# Minibinder substitutions at the FliT interface

The target is flagellar protein FliT from Ectothiorhodospiraceae.

Target sequence: MPLPRDEAMLEAAIELEHLARRRLELARSERWDELVASETRRGELARAIDPSSVHAPDLQQALVTRLRRITDMDDQLRPLLEGRLEELGRTLLDARKGAAGNRAYQRFRGD

Starting binder: DDFEKAQRELRKLLRILKSILILKMIDFKFEFRLDDDYDSDDDKNSRDSRKLEQKKVVKQIRKDFEKWFDKLEDRIDHFEDDRDDDDDRDDRDR

The two are predicted to dock like this:
Amino acid sequence: MPLPRDEAMLEAAIELEHLARRRLELARSERWDELVASETRRGELARAIDPSSVHAPDLQQALVTRLRRITDMDDQLRPLLEGRLEELGRTLLDARKGAAGNRAYQRFRGD
Amino acid sequence: DDFEKAQRELRKLLRILKSILILKMIDFKFEFRLDDDYDSDDDKNSRDSRKLEQKKVVKQIRKDFEKWFDKLEDRIDHFEDDRDDDDDRDDRDR
Repeated sequence: MPLPRDEAMLEAAIELEHLARRRLELARSERWDELVASETRRGELARAIDPSSVHAPDLQQALVTRLRRITDMDDQLRPLLEGRLEELGRTLLDARKGAAGNRAYQRFRGD
Repeated sequence: DDFEKAQRELRKLLRILKSILILKMIDFKFEFRLDDDYDSDDDKNSRDSRKLEQKKVVKQIRKDFEKWFDKLEDRIDHFEDDRDDDDDRDDRDR
């Protein structure tokens, strides 16, 4: 079968793009457990993309096009993740110190 | 129990951020390889400039991730210390 690795790599990139779009929507809907559950499949797909294995220029261009879309969506996901991490940090501080623990959290935001 | 659940979620979200940065590095490597292979008008100065720029971008992403991750580890450690700490004390130093 000609070039099954190249086709599998492109298929993985296409699925990564659909998954990145879904993951961004999950974060916007605050469905954090589902976002976390998606990470195993994302990791499998990302491991199929190996820059050192790609030699055909058309395949390289197709992969770059998909990766740009994926990283654009991941750039939008990143601040949502950071916001959730800040919420969790505040929750952990409140759980350990009760209502008076927000002074340490202010240091967390900035010196 | 709720505390432990929040810690597990925080750890999992940190791994997600790490994986996002790893994929971004893969994308940059593809983009820099595409420029090298596609640009048939290579001279040595242009190649050296592109390789230096690629190296700087990858290094900056790595440093940003490590700095951000180190800050989160520090906050977790200070949270554990605050568990046993006094109230606000004077800002006395040793």

Every structure and every effect on binding described here is a computational prediction, not a measurement.

## The helical faces around target V36 and L85

Candidate 1 makes K12Q, Y38M and W68Y. Binder K12 touches target V36, binder Y38 has no steady partner, and binder W68, on helix 2, rests against target E82 and L85. In which direction does affinity shift?

Result: Upward; predicted affinity rises. Binder Y68 trades the target L85 contact for a hydrogen bond to E82, while binder Q12 keeps its partner and M38 has none. The tyrosine hydroxyl plausibly helps, though it is not tested alone. This becomes the parent sequence, on which further substitutions are made.

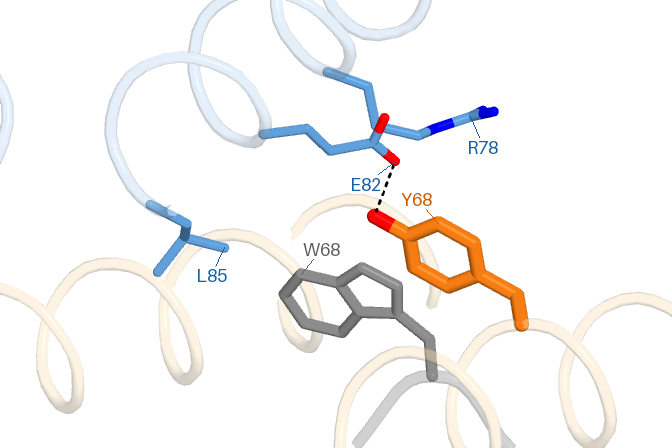
W68Y beside target R78, E82 and L85, with the old side chain gray, the new one orange and target residues blue. Here and below, any dashes link polar atoms that lie close in one sampled model; the text counts only contacts that most of the models share.

Candidate 2 makes E9Q and F79W. Binder E9, on helix 1, touches target L88 and forms a salt bridge with R84, but lies near acidic D33. Binder F79, on helix 2, touches target G89. Is this an upgrade or a downgrade?

Result: A predicted upgrade, and both substitutions join the parent sequence. Binder Q9 hydrogen-bonds to target D33 and R84, and binder W79 spreads across target L85, E86, G89, L92 and L93. Relief of charge repulsion and broader packing may both contribute.

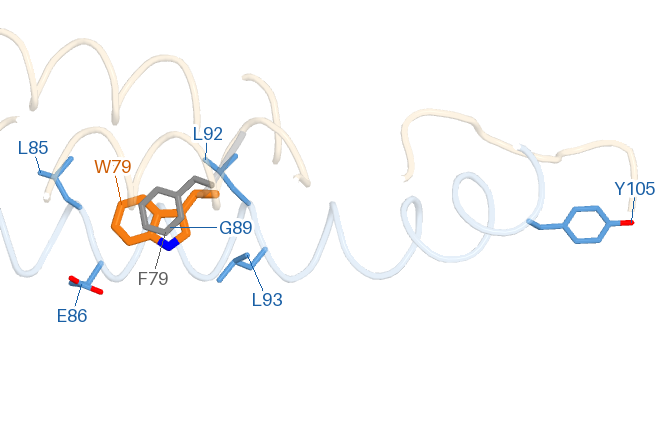
F79W with target L85, E86, G89, L92 and L93.

Candidate 3 makes I16K and D87F. Binder I16 lies against target V36 and E39, while binder D87, on helix 3, has no lasting contact. Would this mature affinity?

Result: No, predicted affinity erodes sharply, and the parent sequence stays. The binder cannot be placed reliably, so its new contacts are unknown. Burying a charge where isoleucine sat may be costly.

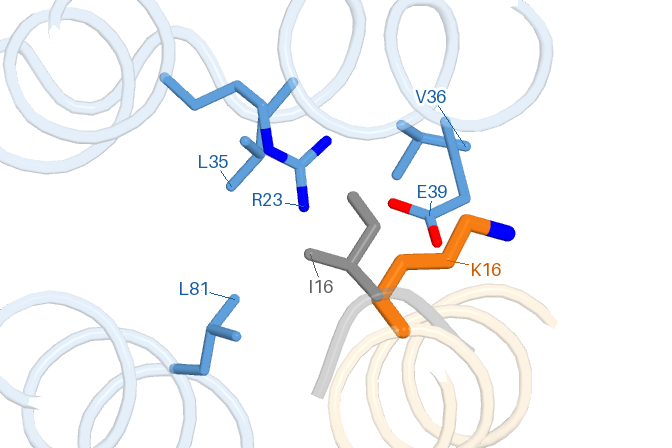
I16K with target L35, V36, E39 and L81.

## Along binder helix 1

Candidate 4 makes A6W, F30W and Y68F. Binder A6 touches target T91 and L92, binder F30 sits among target I49, D50, P51, V54, L63 and L67, and binder Y68 hydrogen-bonds to target E82. True or false: these substitutions cost binding?

Result: True, modelled binding is lost, and none is kept. Binder W6 adds target L88, but binder W30 loses target I49, V54 and L63, and binder F68 lacks the hydrogen-bonding hydroxyl. Either loss could explain the decline.

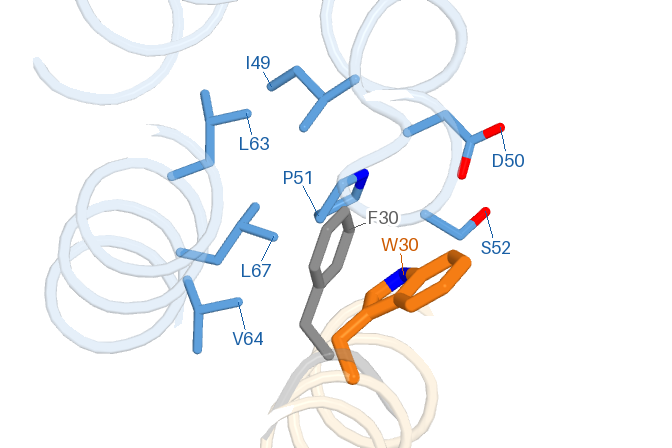
F30W with target I49, D50, P51, L63 and L67.

Candidate 5 makes D27L and D88R. Binder D27 touches target L67 and T71, while binder D88 has no steady partner. Does the variant gain or lose affinity?

Result: Neither; computed affinity is conserved, and the parent sequence stands. Binder L27 also reaches target V64 and R68, but contacts slip elsewhere, perhaps offsetting the added packing.

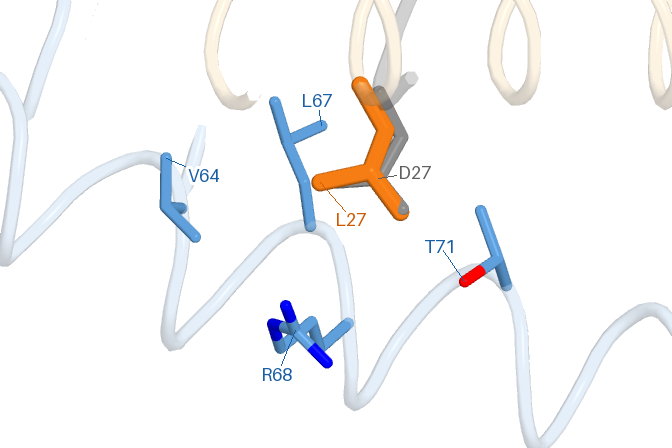
D27L with target V64, L67, R68 and T71.

Candidate 6 makes F3D, I16E and L23D. Binder F3 touches target L92 and A95, binder I16 meets target V36 and E39, and binder L23 meets target L16 and L67. Which way does affinity move?

Result: Steeply downward in the prediction, with no dependable bound arrangement, so the candidate is dropped. Acidic groups probably suit these largely nonpolar surfaces poorly, though their separate effects are unknown.

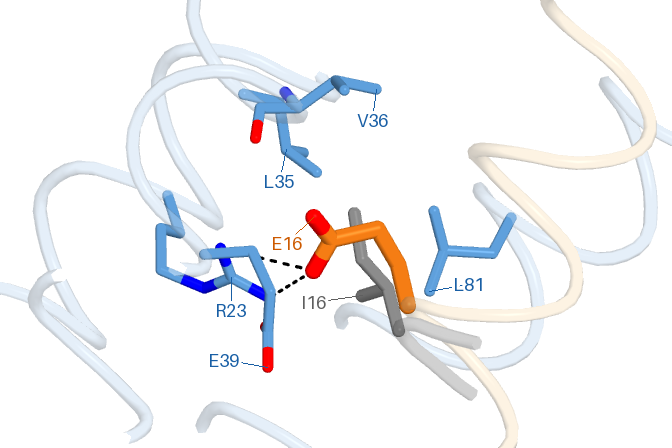
I16E with target R23, L35, V36, E39 and L81.

Candidate 7 makes F30I, D88R and D90I. Binder F30 fills the patch around target P51 and L67, while binder D88 and D90 hold no steady contacts. Is this an upgrade or a downgrade?

Result: Neither; it is a predicted sideways move and is not adopted. Binder I30 touches target P51, L63 and V64, suggesting that a smaller hydrophobic side chain can serve here.

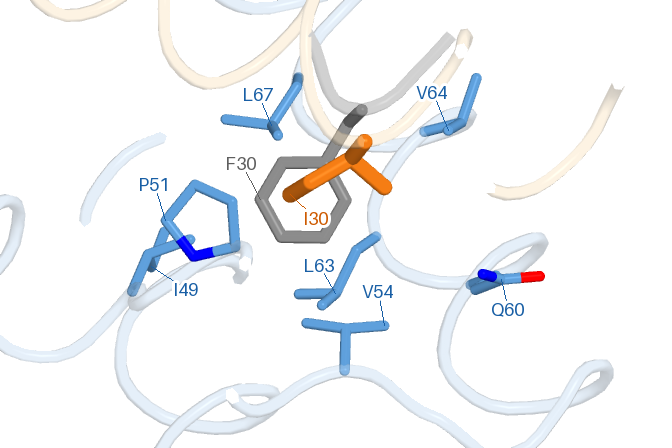
F30I with target P51, L63, V64 and L67.

Candidate 8 makes I16R, D88N and R89D. Binder I16 contacts target V36 and E39, binder D88 has no regular partner, and binder R89 only grazes target R103 and A104. Is this an affinity-maturing change?

Result: No, expected affinity falls greatly, and the parent sequence stays. No trustworthy complex emerges. Every candidate with a charge at binder position 16 has fared this way, suggesting a need for a nonpolar residue, although each carries other substitutions.

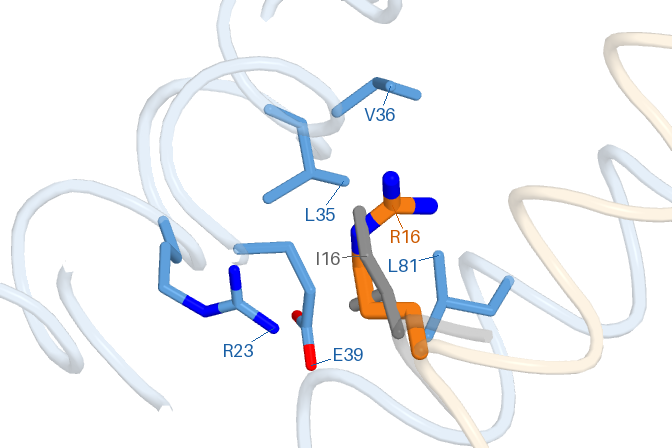
I16R with target L35, V36, E39 and L81.

Candidate 9 makes Q9M and S19P. Binder Q9 hydrogen-bonds to target D33 and R84, and binder S19 to target E39 and R42. True or false: binding suffers?

Result: True, predicted binding drops heavily, and neither substitution is kept. Binder M9 lies against target W32, D33, V36 and L88 without hydrogen bonds, and binder P19 hardly reaches the serine's partners. Besides these polar losses, proline may distort helix 1 because it lacks a backbone amide hydrogen.

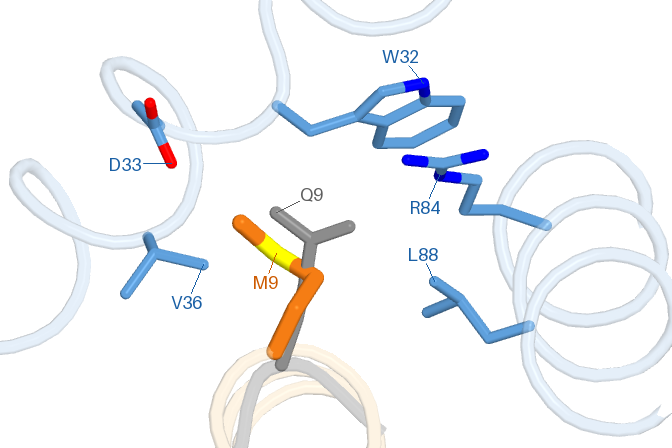
Q9M with target W32, D33, V36, R84 and L88.

## Binder helix 2 and the interface margins

Candidate 10 makes Y68R and H78F. Binder Y68 hydrogen-bonds to target E82, and the backbone of binder H78 bonds to target R96. Is affinity gained or lost?

Result: It is lost in the model, so the parent sequence remains. Binder F78 preserves the backbone bond. Binder R68 gives up target E82 and lies near target R78, so a missing bond and charge repulsion are likely causes.

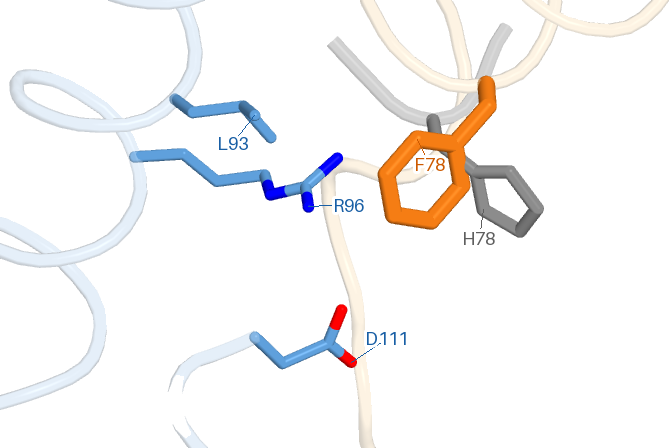
H78F with target L93, R96 and D111.

Candidate 11 makes Q12W, D87Y and D88Q. Binder Q12 touches target V36, and neither aspartate has a lasting contact. In which direction does affinity shift?

Result: Neither direction; predicted affinity is about unchanged, and nothing carries forward. Binder W12 adds target E39 while some packing disappears elsewhere. Position 12 seems to tolerate bulk without rewarding it.

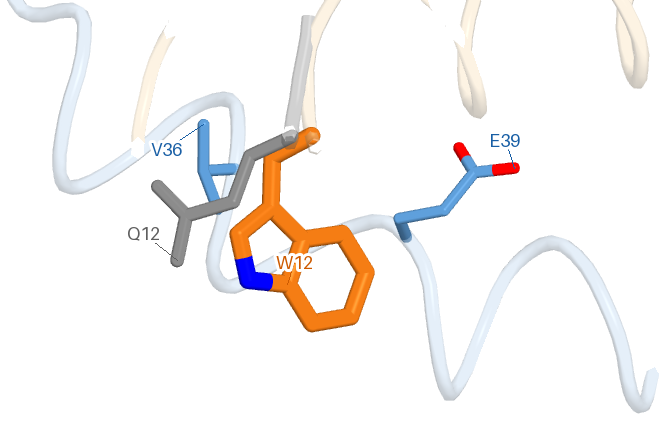
Q12W with target V36 and E39.

Candidate 12 makes I26F, Y68G and R94V. Binder I26 touches target P51, binder Y68 bonds to target E82, and the binder's terminal R94 has no steady partner. Is this an upgrade or a downgrade?

Result: A computed downgrade, which is discarded. None of the new residues holds a target contact. The lost interactions at binder positions 26 and 68 probably matter, and glycine may also loosen helix 2.

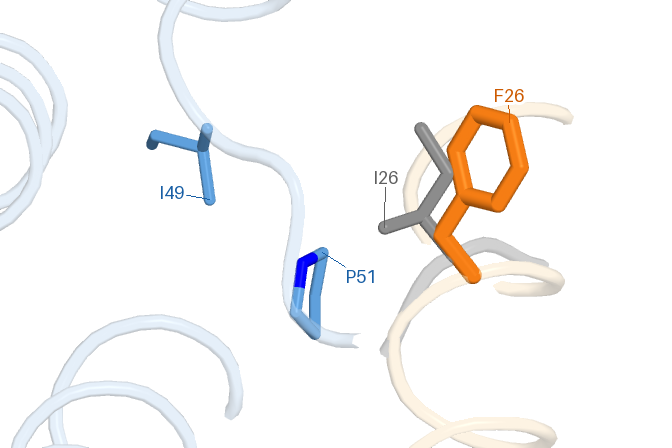
I26F with target I49 and P51.

Candidate 13 makes K24R and D87G. Binder K24 touches target T71 and forms a salt bridge with D75, close to the target's positive R78. Binder D87 has no regular partner. Would this mature affinity?

Result: No, predicted affinity stays flat, and the parent sequence is retained. Binder R24 keeps both contacts, suggesting that either positive side chain serves. It no longer crowds target R78, but no net benefit appears.

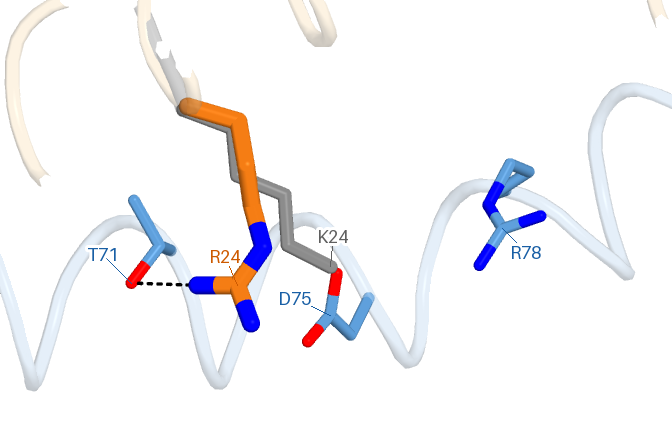
K24R with target T71, D75 and R78.

Candidate 14 makes D87M, D88R and D91R in binder helix 3, where none of these aspartates steadily touches the target. True or false: the binder loses some binding?

Result: False; modelled binding is retained, though the candidate is not adopted. The new residues also lack steady contacts, which probably explains why so large a charge change matters so little.

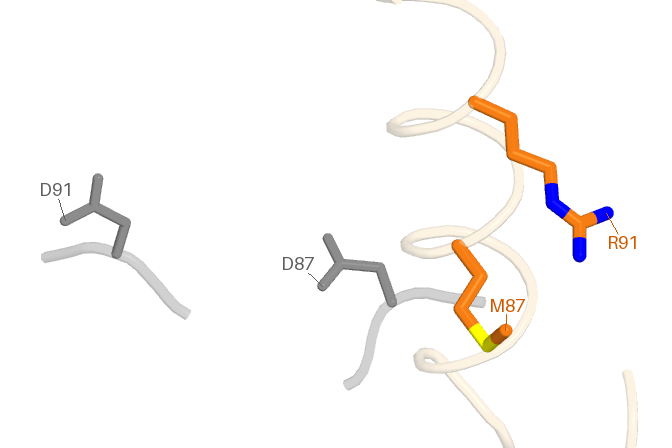
D87M and D91R, with the old binder laid onto the new pose and no target residue close enough to draw.

## The surface around target R42, P51 and L67, and the binder's tail

Candidate 15 makes Q9L, F30I and R33E. Binder Q9 bonds to target D33 and R84, binder F30 occupies the target P51 patch, and binder R33 bonds to the backbone of target P51 and V54. Does the variant gain or lose affinity?

Result: It loses predicted affinity and is set aside. Binder L9 touches target W32 and L88, binder I30 touches target P51 and V64, and binder E33 only skims the surface. Since F30I is tolerated in candidate 7, the hydrogen bonds lost at binder positions 9 and 33 are the likelier cause.

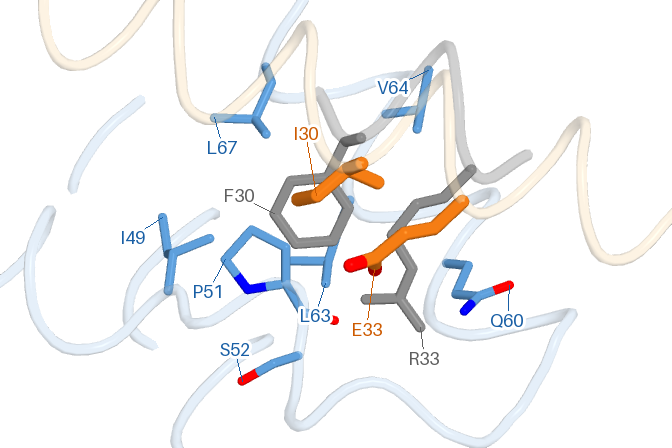
F30I and R33E with target P51, S52, V64 and L67.

Candidate 16 makes D87E and R94Q in the binder's tail, where neither residue has a lasting target contact. Which way does affinity move?

Result: Neither way; expected affinity holds, and so does the parent sequence. Both replacements remain without steady partners, consistent with a tail end that contributes little.

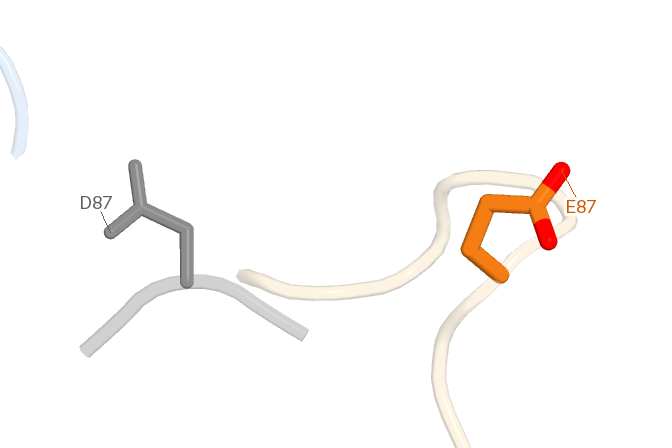
D87E, with the old binder overlaid on the new pose and no target residue near enough to show.

Candidate 17 makes S19T and E31K. Binder S19 hydrogen-bonds to target E39 and R42, while binder E31 touches target V64 and forms a salt bridge with target R68. Is this an upgrade or a downgrade?

Result: Neither; the prediction is a sideways move, which is not kept. Binder T19 retains a hydroxyl and the hydrogen bonds. Binder K31 replaces the salt bridge with neighboring like charges, so that bridge may be dispensable, or its loss offset by threonine's added packing.

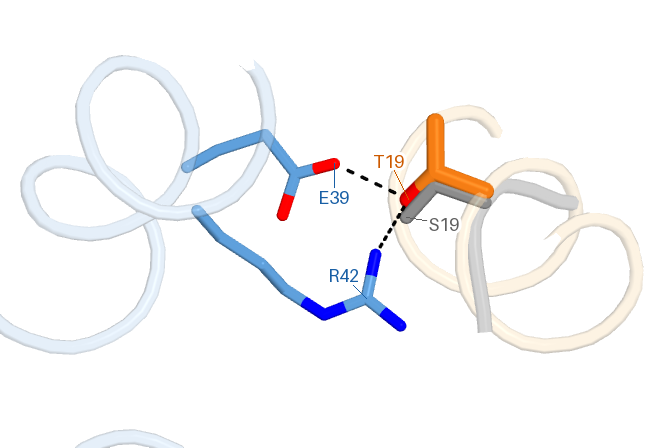
S19T with target E39 and R42.

Candidate 18 makes L23Q, D27F and L72W. Binder L23 touches target L16 and L67, binder D27 touches target L67 and T71, and binder L72, on helix 2, meets target L85. Would this mature affinity?

Result: Yes, predicted affinity matures, and all three substitutions join the parent sequence. Binder Q23 hydrogen-bonds to target R42 and D74, binder F27 rests on target L67, and binder W72 covers target E82, L85 and E86. The new bonds and wider aromatic packing may outweigh losses such as the bond from binder S19 to target R42, but no single substitution can be credited.

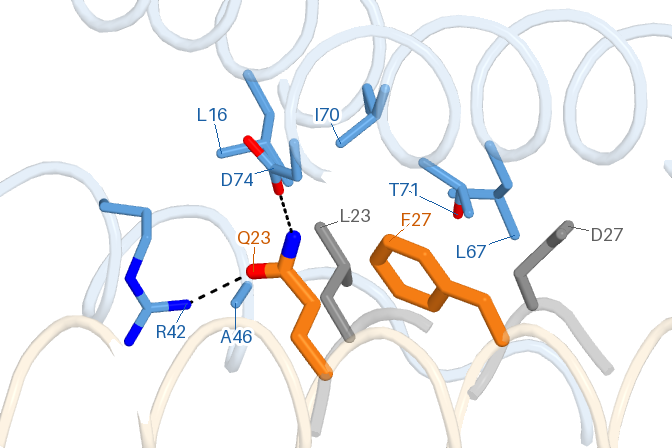
L23Q and D27F with target L16, R42, L67, T71 and D74.

## The whole interface

Candidate 18 is the best design overall and is predicted to bind far better than the start, with a confidently modelled interface. It carries E9Q, K12Q, L23Q, D27F, Y38M, W68Y, L72W and F79W.

Final binder: DDFEKAQRQLRQLLRILKSILIQKMIFFKFEFRLDDDMDSDDDKNSRDSRKLEQKKVVKQIRKDFEKYFDKWEDRIDHWEDDRDDDDDRDDRDR

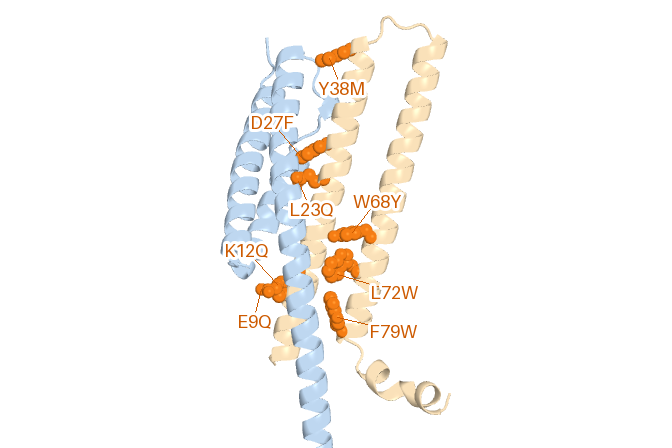
The final complex, with the target pale blue, the binder pale orange and side chains that differ from the start as orange spheres.

The predictions favor a long hydrophobic stripe on binder helix 1, including F3, L10, L13, I16, L17, F27 and F30. Beside it, they favor broad aromatic side chains at binder positions 72 and 79, covering the target from E82 to L93.

Where the target is charged, the preferred partners are often neutral hydrogen-bonding residues: binder Q9 for target D33 and R84, binder Q23 for target R42 and D74, binder Y68 for target E82, and serine or threonine at binder position 19 for target E39. Either lysine or arginine at binder position 24 pairs with target D75.

Because substitutions come in groups, these preferences are inferences. The predictions argue against a charge at binder position 16, proline at 19, and removing the hydrogen-bonding groups at 9 or 68. They suggest little to gain from changing the tail from position 87 onward.